# Nanobody mutations at a helical surface of a tetratricopeptide repeat protein

The surface covered by this nanobody lay on the C-terminal helices of a tetratricopeptide repeat-containing protein from Micrococcaceae. Much of it was nonpolar, with small polar side chains and glutamines scattered among the hydrophobic ones and an acidic patch at one end.

Target sequence: MGLKDWPSAGFPGTALNPQTLLPEVVDEDKCEQALELSADPADHIFVLLARGLTAEAAEMAADARLTDPESVRLQVLDAEVLRATKHFDRAERLLKALLPEVAGTSVEAWIYQQLGKVYFSSGRYGPAAKSFSTALQQRVAAGADASAIYSSTVSLQRALDLAEST

Starting nanobody sequence: ELQLVESGGGLVQAGGSLTVSCAASGFADNIWYTGWSRQAPGKERELVAGILRGGIIIYADTVKGRFTISRDNAKNTLYLQMNSLKPEDTAMYYCARSKSLKVLVTGDYEYWGQGTQVTVSG

Computed backbone of the complex, before any changes:
């Protein structure tokens, strides 16, 4: 899969690496321009994580949570910091705790997508595929945009390929 | 070469039921998607229902709860059972397969049938 075929990761200039299923900055100028226009610390934390600057992202996330402790988006970014530092069980528990709060909304599919990434990073490809398929089923049923559906399809195919290989 | 042939279409009154079938012959490896799409006059083709590798089933919002997709692997046949049909379900129904789930976004399926017409009156 060539770089131009990578799914969007949800922020301008970022894409999902189809092998790792993790966001990367793929267009530096576009990403920088969008960050300059953003007043949301979650966007900056997301981009730090996409650059592999996990310690900086963790520090910024801790500060942002003091201001907005109930933000679902910031809690998901906290789970991404935990995943990136290999605290997979804690990341899983945090994301699962969010599911009742968002049940029946479009955010539920997004939480399942993030759970899938935690399982995938920990080498648990069966559980990853199950989480990605739940996200895909909900996104298709809701008529989500093409980029969200595509990221779930790429993630599901990758997880199933690795589950069958192991 | 894999070939797909739909059958079972016809005229039915609103509220009625109909099952369409898709017989497959030949072979293609690494199939990730098997499903039904439809195209109403003057509209773009749209996904109706699909079965993904691993047995995962998806439905479009407009048919969920009314339509049931299933398959018989021994007969290499795909089914779509349509209940509580509405006039807006009137379309040419196509069976399709693909080696990639990217088709859920692109609609560029590698293998298509010629379609079977379903017309819902009333």
């Amino acid at each position: 899969m060539g770089l131009k075929d990578w799914p969007s990761a949800g922020f301008p200039g970022t894409a999902l690496n189809p092998q790792t299923l993790l966001p990367e900055v793929v267009d530096e100028d576009k990403c920088e321009q969008a960050l300059e226009l953003s007043a949301d610390p979650a966007d900056h934390i997301f981009v730090l994580l996409a650059r592999g600057l996990t310690a900086e992202a963790a520090e910024m996330a801790a500060d942002a949570r003091l201001t907005d402790p109930e933000s679902v988006r910031l809690q998901v970014l906290d789970a991404e910091v935990l995943r990136a530092t290999k605290h997979f069980d804690r990341a899983e528990r945090l994301l699962k705790a969010l599911l009742p709060e968002v049940a029946g909304t479009s955010v539920e599919a997004w939480i399942y997508q993030q759970l899938g990434k935690v399982y995938f990073s920990s080498g648990r490809y069966g559980p990853a595929a199950k989480s990605f398929s739940t996200a895909l089923q909900q996104r298709v049923a809701a008529g989500a945009d093409a980029s969200a559906i595509y990221s779930s399809t790429v993630s599901l195919q990758r997880a199933l390929d690795l589950a069958e290989s192991t | 070469e894999l070939q797909l042939v739909e059958s079972g279409g016809g005229l039915v009154q609103a509220g009625g039921s109909l099952t369409v079938s898709c017989a497959a012959s030949g072979f293609a490896d690494n199939i990730w998607y098997t499903g039904w799409s439809r195209q109403a006059p003057g509209k773009e083709r749209e996904l109706v229902a699909g079965i993904l590798r691993g047995g995962i089933i998806i439905y479009a919002d407009t048919v969920k709860g009314r339509f049931t997709i299933s398959r018989d692997n021994a007969k290499n046949t795909l089914y779509l059972q349509m209940n509580s049909l509405k006039p807006e379900d009137t379309a040419m129904y196509y069976c399709a397969r693909s080696k990639s789930l990217k088709v859920l976004v692109t609609g560029d399926y590698e293998y298509w049938g010629q379609g079977t017409q379903v017309t819902v009156s009333g």

The structures and binding outcomes described here were all computed, and none was measured in an experiment. Residues are numbered sequentially along each chain, without an antibody scheme.

In the starting model, the binder's CDR2 residues I56, I57 and I58 ran past target Q137, while CDR3 covered the region around I149, Y150 and T153. Binder W32 and R53 faced the acidic end, at target D161 and E164. Each mutant was built on and compared with the reference, meaning the best design at that point.

## 1. I56L

I56L appeared severely detrimental to predicted binding. In the reference, this CDR2 isoleucine rested against target S133, Q137 and L156, but with leucine the nanobody could not be placed reliably on the target. The two side chains have the same volume and differ in where they branch, so I suspect that shape mattered here. I56 stayed.

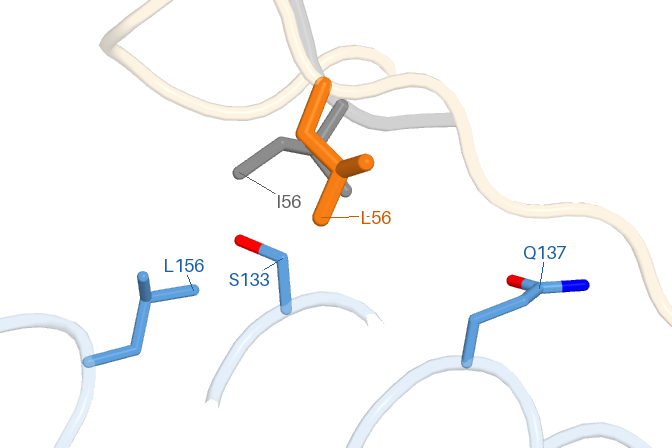
I56L is shown with target S133, Q137 and L156, with the old side chain in gray, the new one in orange and target residues in blue. The close-ups each come from a single predicted structure, whose polar contacts are dashed; some don't hold up in repeat predictions, and the text doesn't count them.

## 2. W32S

With W32S, the nanobody ranked alongside the reference as a predicted binder. The CDR1 tryptophan had lain across target Q157, L160 and D161, whereas serine made no consistent contact. Binder R53 picked up packing against L160 and a salt bridge to D161, while binder L104 lost touch with T153. The arginine may have compensated for the missing ring. The mutation was not kept.

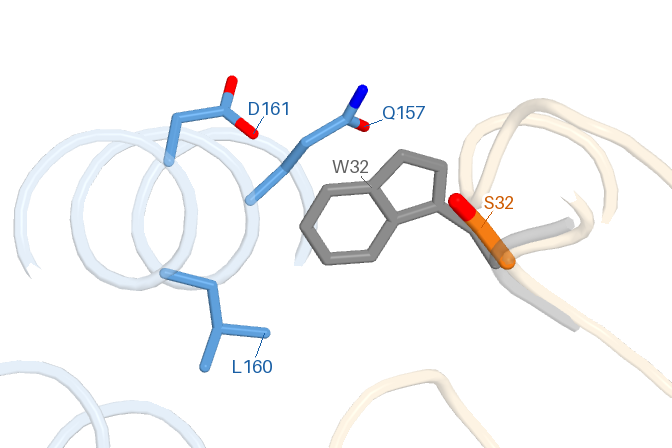
W32S is shown beside target Q157, L160 and D161.

## 3. V105F

Under V105F, interaction with the target was predicted to be strongly disfavoured. The CDR3 valine had sat against target I149 and Y150, and the mutant gave no trustworthy binding arrangement. Phenylalanine is also hydrophobic, but its ring probably needed more room than this spot readily offered. Valine was retained.

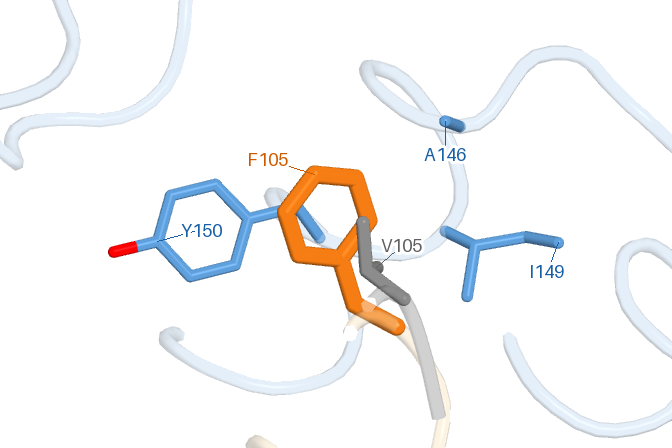
V105F is shown with target A146, I149 and Y150.

## 4. K102G

K102G appeared inconsequential for modelled binding. This CDR3 lysine had formed a salt bridge with target D5 and leaned on Y150, and glycine held no lasting contact. Exposed ion pairs often repay little more than the cost of shedding water and ordering a flexible side chain, which could explain the tolerance. The reference was unchanged.

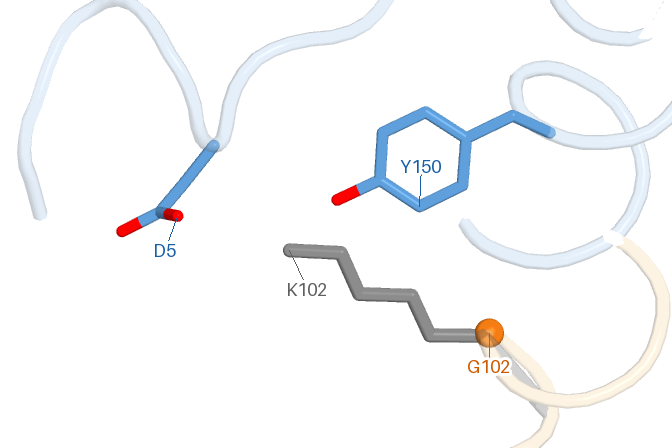
K102G is shown with target D5 and Y150.

## 5. I57V

With I57V, computed binding was about level with the reference. This CDR2 residue hydrogen-bonded to target Q137 through its backbone, and valine did the same. Trimming the side chain would be expected to matter little to a main-chain interaction. Isoleucine remained in place.

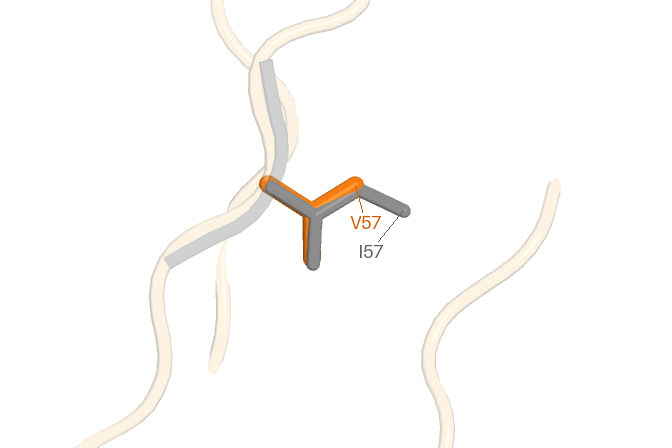
I57V is shown with no target residue near enough to be drawn.

## 6. W32Q

Under W32Q, binding was predicted to be favoured, and this mutant became the reference. Glutamine gave up the tryptophan's contacts with target Q157, L160 and D161 and found no stable partner of its own. Binder R53 again gained L160 and the salt bridge to D161, and binder L104 again lost T153. Serine had produced the same rearrangement without a benefit, so the contacts did not explain glutamine's advantage.

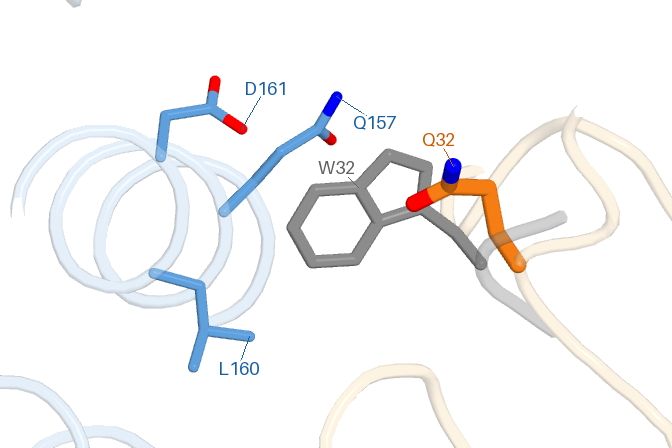
W32Q is shown beside target Q157, L160 and D161.

## 7. Y59G

Y59G appeared beneficial to predicted binding and was carried forward together with Q32. The CDR2 tyrosine had only grazed target A141, and glycine was similarly marginal, brushing V140 and A141. So small a change in contacts hardly accounted for the gain. Removing the ring, or freeing the backbone, may have let the neighbouring binder residues settle more comfortably against the helix.

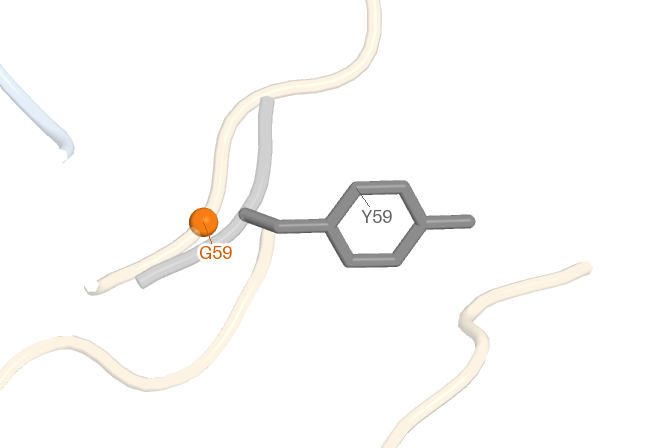
Y59G is shown without target residues, none being close enough to draw.

## 8. L101I

With L101I, the nanobody fell far below the reference in predicted binding. The CDR3 leucine had touched target T153. Isoleucine touched both T153 and Q157, and binder K102 recovered a salt bridge to D5 that was absent from this reference. Nothing in those contacts explained the loss, although branching next to the backbone might have strained the loop. Leucine was kept.

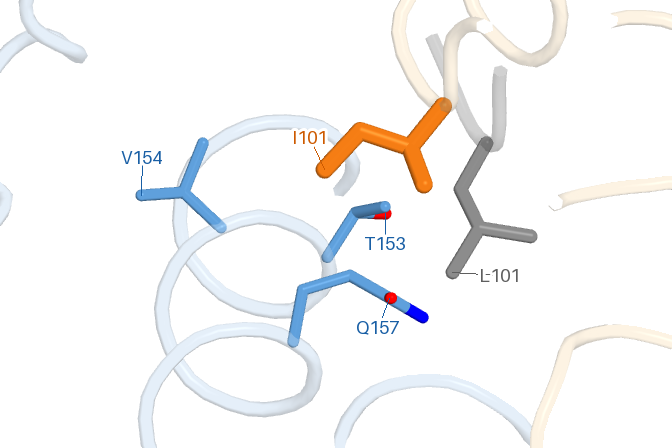
L101I is shown with target T153, V154 and Q157.

## 9. Q32W

Under Q32W, which restored the original CDR1 residue, the modelled interaction was favoured. Where glutamine had no persistent contact, the indole now lay on target T153, L156 and Q157, further along the helix from the acidic patch than at the start. Binder K102 also engaged D5 through packing and a salt bridge, and binder L104 reached I149.

The preference between glutamine and tryptophan had thus reversed once G59 was present. My reading is that the ring could now bury itself while leaving L160 and D161 to binder R53. This mutant, with W32 and G59, became the reference.

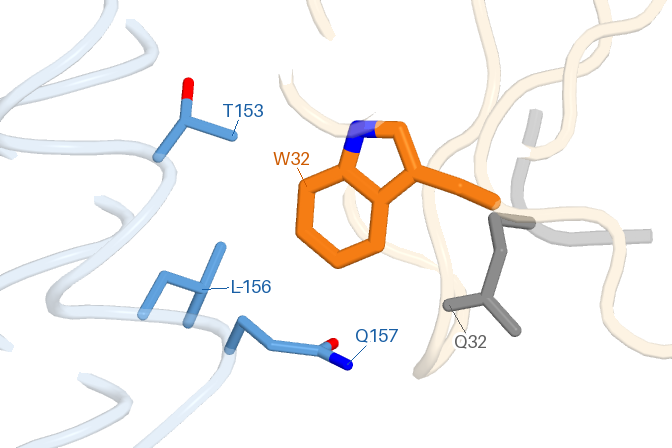
Q32W is shown with target T153, L156 and Q157.

## 10. V105F

V105F, now in the G59 background, again appeared highly detrimental to computed binding. Valine had contacted target A146 and I149, whereas phenylalanine contacted A146 and Y150. The effects spread across the interface: binder W32 left T153 and L156 for L160, and binder R53 lost its packing there. The larger side chain seemed to have shifted the seating of the whole nanobody, and it was not adopted.

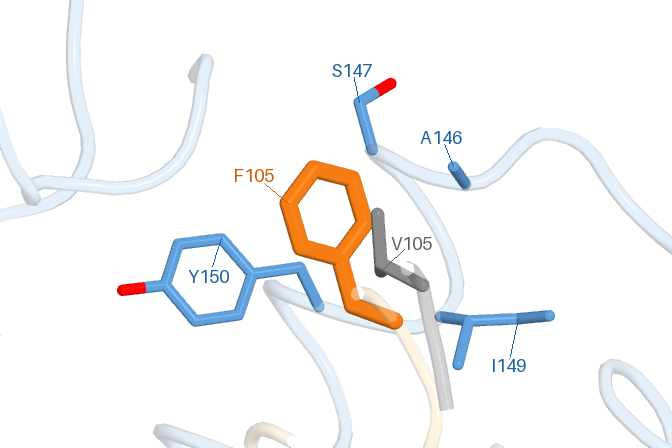
V105F is shown among target A146, S147, I149 and Y150.

## 11. L101S

With L101S, the nanobody ranked below the reference in expected affinity. Leucine, which in this reference lay against target T153 and Q157, gave way to a serine hydrogen-bonded to Q157, and binder L104 lost I149. The polar bond apparently did not repay the lost nonpolar packing. Together with the isoleucine result, this suggested a need for leucine's particular shape as well as its hydrophobicity. L101 stayed.

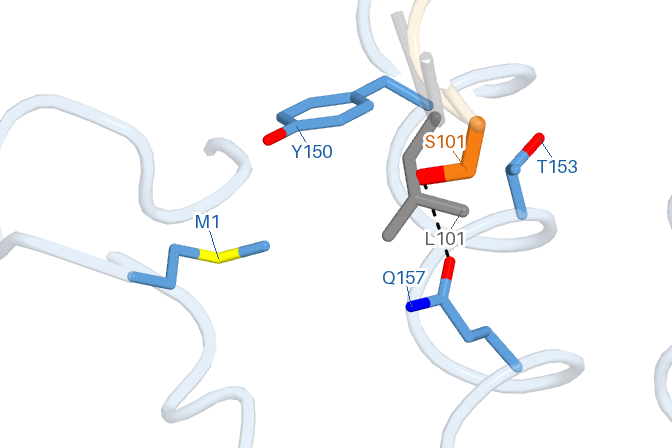
L101S is shown with target M1, Y150, T153 and Q157.

## 12. W32Y

Under W32Y, interaction was predicted to be heavily disfavoured. Tyrosine kept target Q157 but left T153 and L156, lying instead on L160 and hydrogen-bonding to D161, while binder R53 lost its contact with L160. An aromatic ring alone was evidently insufficient in this background. The hydroxyl may have drawn it toward the acidic patch and into competition with the arginine. Tryptophan was retained.

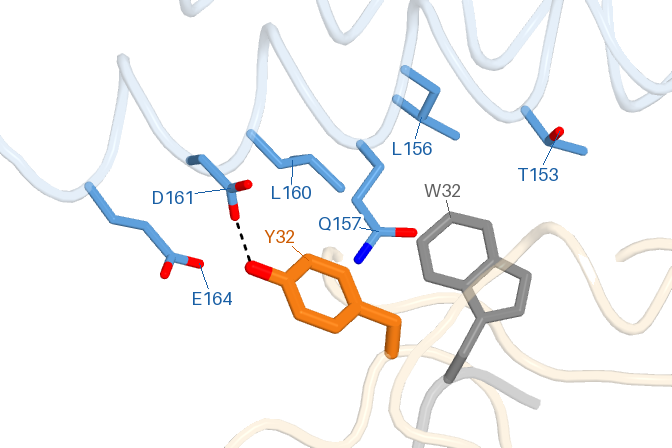
W32Y is shown with target T153, L156, Q157, L160, D161 and E164.

## 13. R53L

R53L appeared very damaging to predicted binding. The CDR2 arginine had rested on target L160 and formed salt bridges with D161 and E164, and with leucine no dependable complex emerged. Leucine offers hydrocarbon surface but nothing to satisfy carboxylates, which probably made it a poor match for this end of the helix. The reference stood.

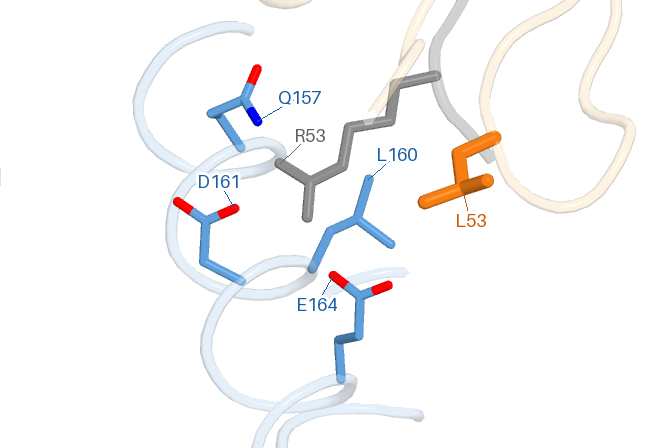
R53L is shown facing target Q157, L160, D161 and E164.

## 14. R53H

With R53H, modelled binding ranked below the reference. Histidine hydrogen-bonded to target E164 but reproduced neither the salt bridges nor the contact with L160. Binder W32 also exchanged its packing on L156 and Q157 for a hydrogen bond to Q157. Being shorter and mostly uncharged at neutral pH, histidine seemed to do only part of arginine's job, and it was not kept.

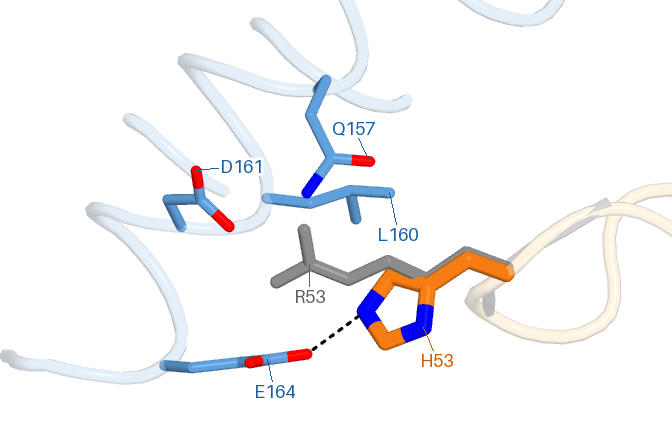
R53H is shown beside target Q157, L160, D161 and E164.

## 15. I58V

Under I58V, the predicted interaction was essentially unaffected. Valine preserved this CDR2 position's contacts with target Q137 and V140, so the extra carbon of isoleucine looked dispensable. In CDR3, the packing of K102 against D5 and of L104 against I149 disappeared at no evident cost. With nothing gained, I58 remained.

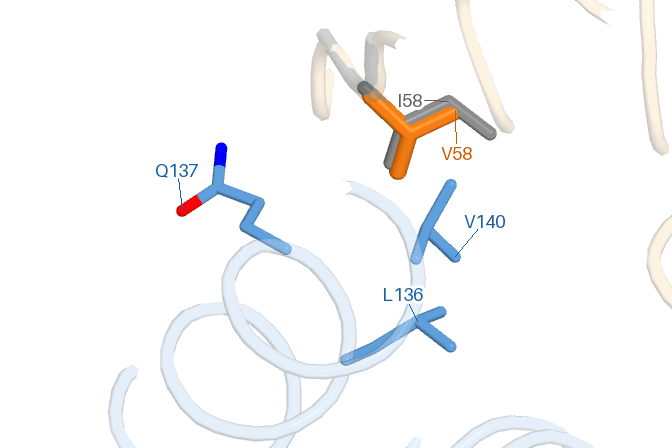
I58V is shown with target L136, Q137 and V140.

## 16. R53G

R53G appeared sharply detrimental to computed binding. Glycine lost the salt bridges to target D161 and E164 and scarcely reached L160, and binder W32 came away from L156 and Q157. As with histidine, changing the arginine disturbed the tryptophan, which suggested that the two supported each other's placement. Arginine stayed.

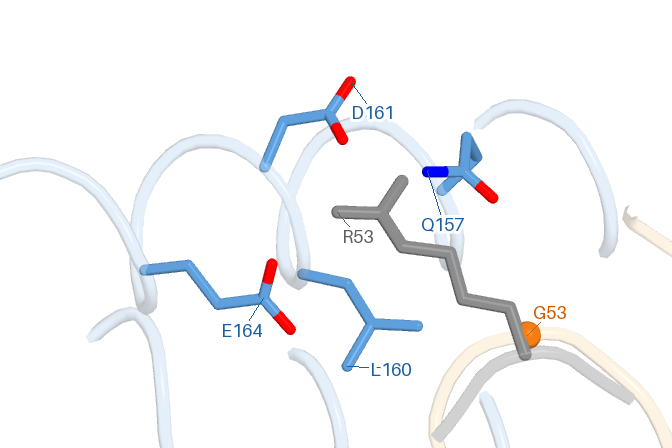
R53G is shown with target Q157, L160, D161 and E164.

## 17. L52W

With L52W, the nanobody ranked far below the reference as a predicted binder. The CDR2 leucine had made only glancing contact with target L136 and L156. The new tryptophan pressed on T153 and L156, and binder L101 gained a backbone hydrogen bond to T153. However, binder W32 lost those same target residues, and K102 lost its packing against D5. The added ring probably displaced one that was already well seated. The mutation was not retained.

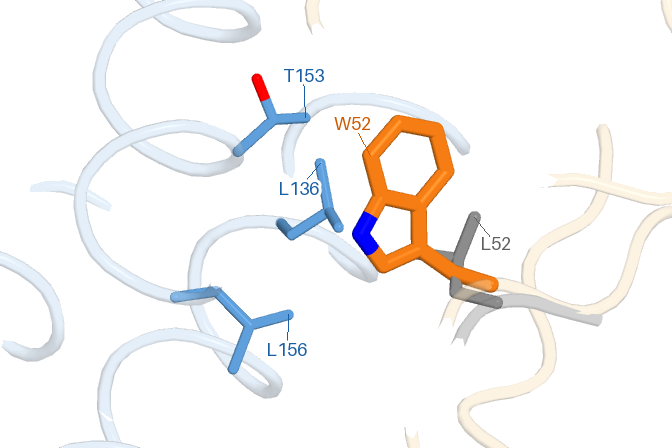
L52W is shown with target L136, T153 and L156.

## The resulting design and the target's preferences

The best design was mutant 9, with this sequence: ELQLVESGGGLVQAGGSLTVSCAASGFADNIWYTGWSRQAPGKERELVAGILRGGIIIGADTVKGRFTISRDNAKNTLYLQMNSLKPEDTAMYYCARSKSLKVLVTGDYEYWGQGTQVTVSG

Because position 32 had returned to tryptophan, it differed from the start only by Y59G. Its predicted binding was nevertheless far better, and its interface was modelled with confidence. Near the glycine, binder framework residue D61 both touched target A141 and made a main-chain hydrogen bond with it, a bond absent from the starting model.

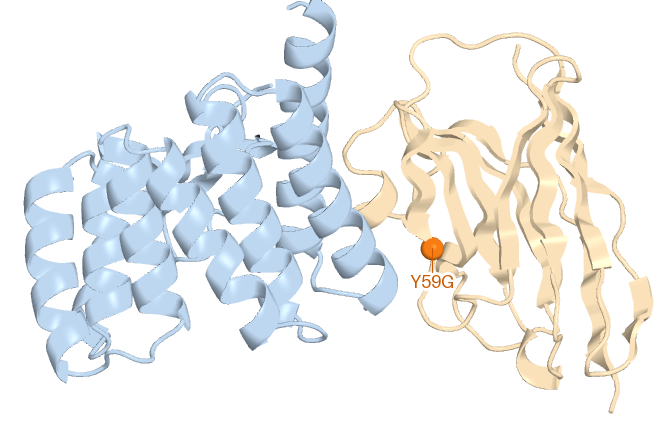
The whole final complex is shown with the target in pale blue, the binder in pale orange and the changed position, Y59G, as orange spheres.

The predictions favoured a binder that met the target's acidic end with a long, positively charged side chain. Arginine at binder position 53 paired with D161 and E164 while covering L160, and leucine, histidine and glycine all fell short. Glycine was preferred to tyrosine at 59, and with it in place, position 32 did best as a tryptophan lying on target T153, L156 and Q157. With tyrosine at 59, glutamine had done better at 32, so these positions are best judged together.

Across the nonpolar surface, the models favoured aliphatic binder residues of particular shapes: isoleucine at 56, leucine at 101 and valine at 105. They tolerated valine at 57 or 58 and, in the starting background, loss of the lysine at 102. They argued against altered branching at 56 or 101, serine at 101, tyrosine at 32, and bulky aromatics at 52 or 105, even where the mutation brought new contacts.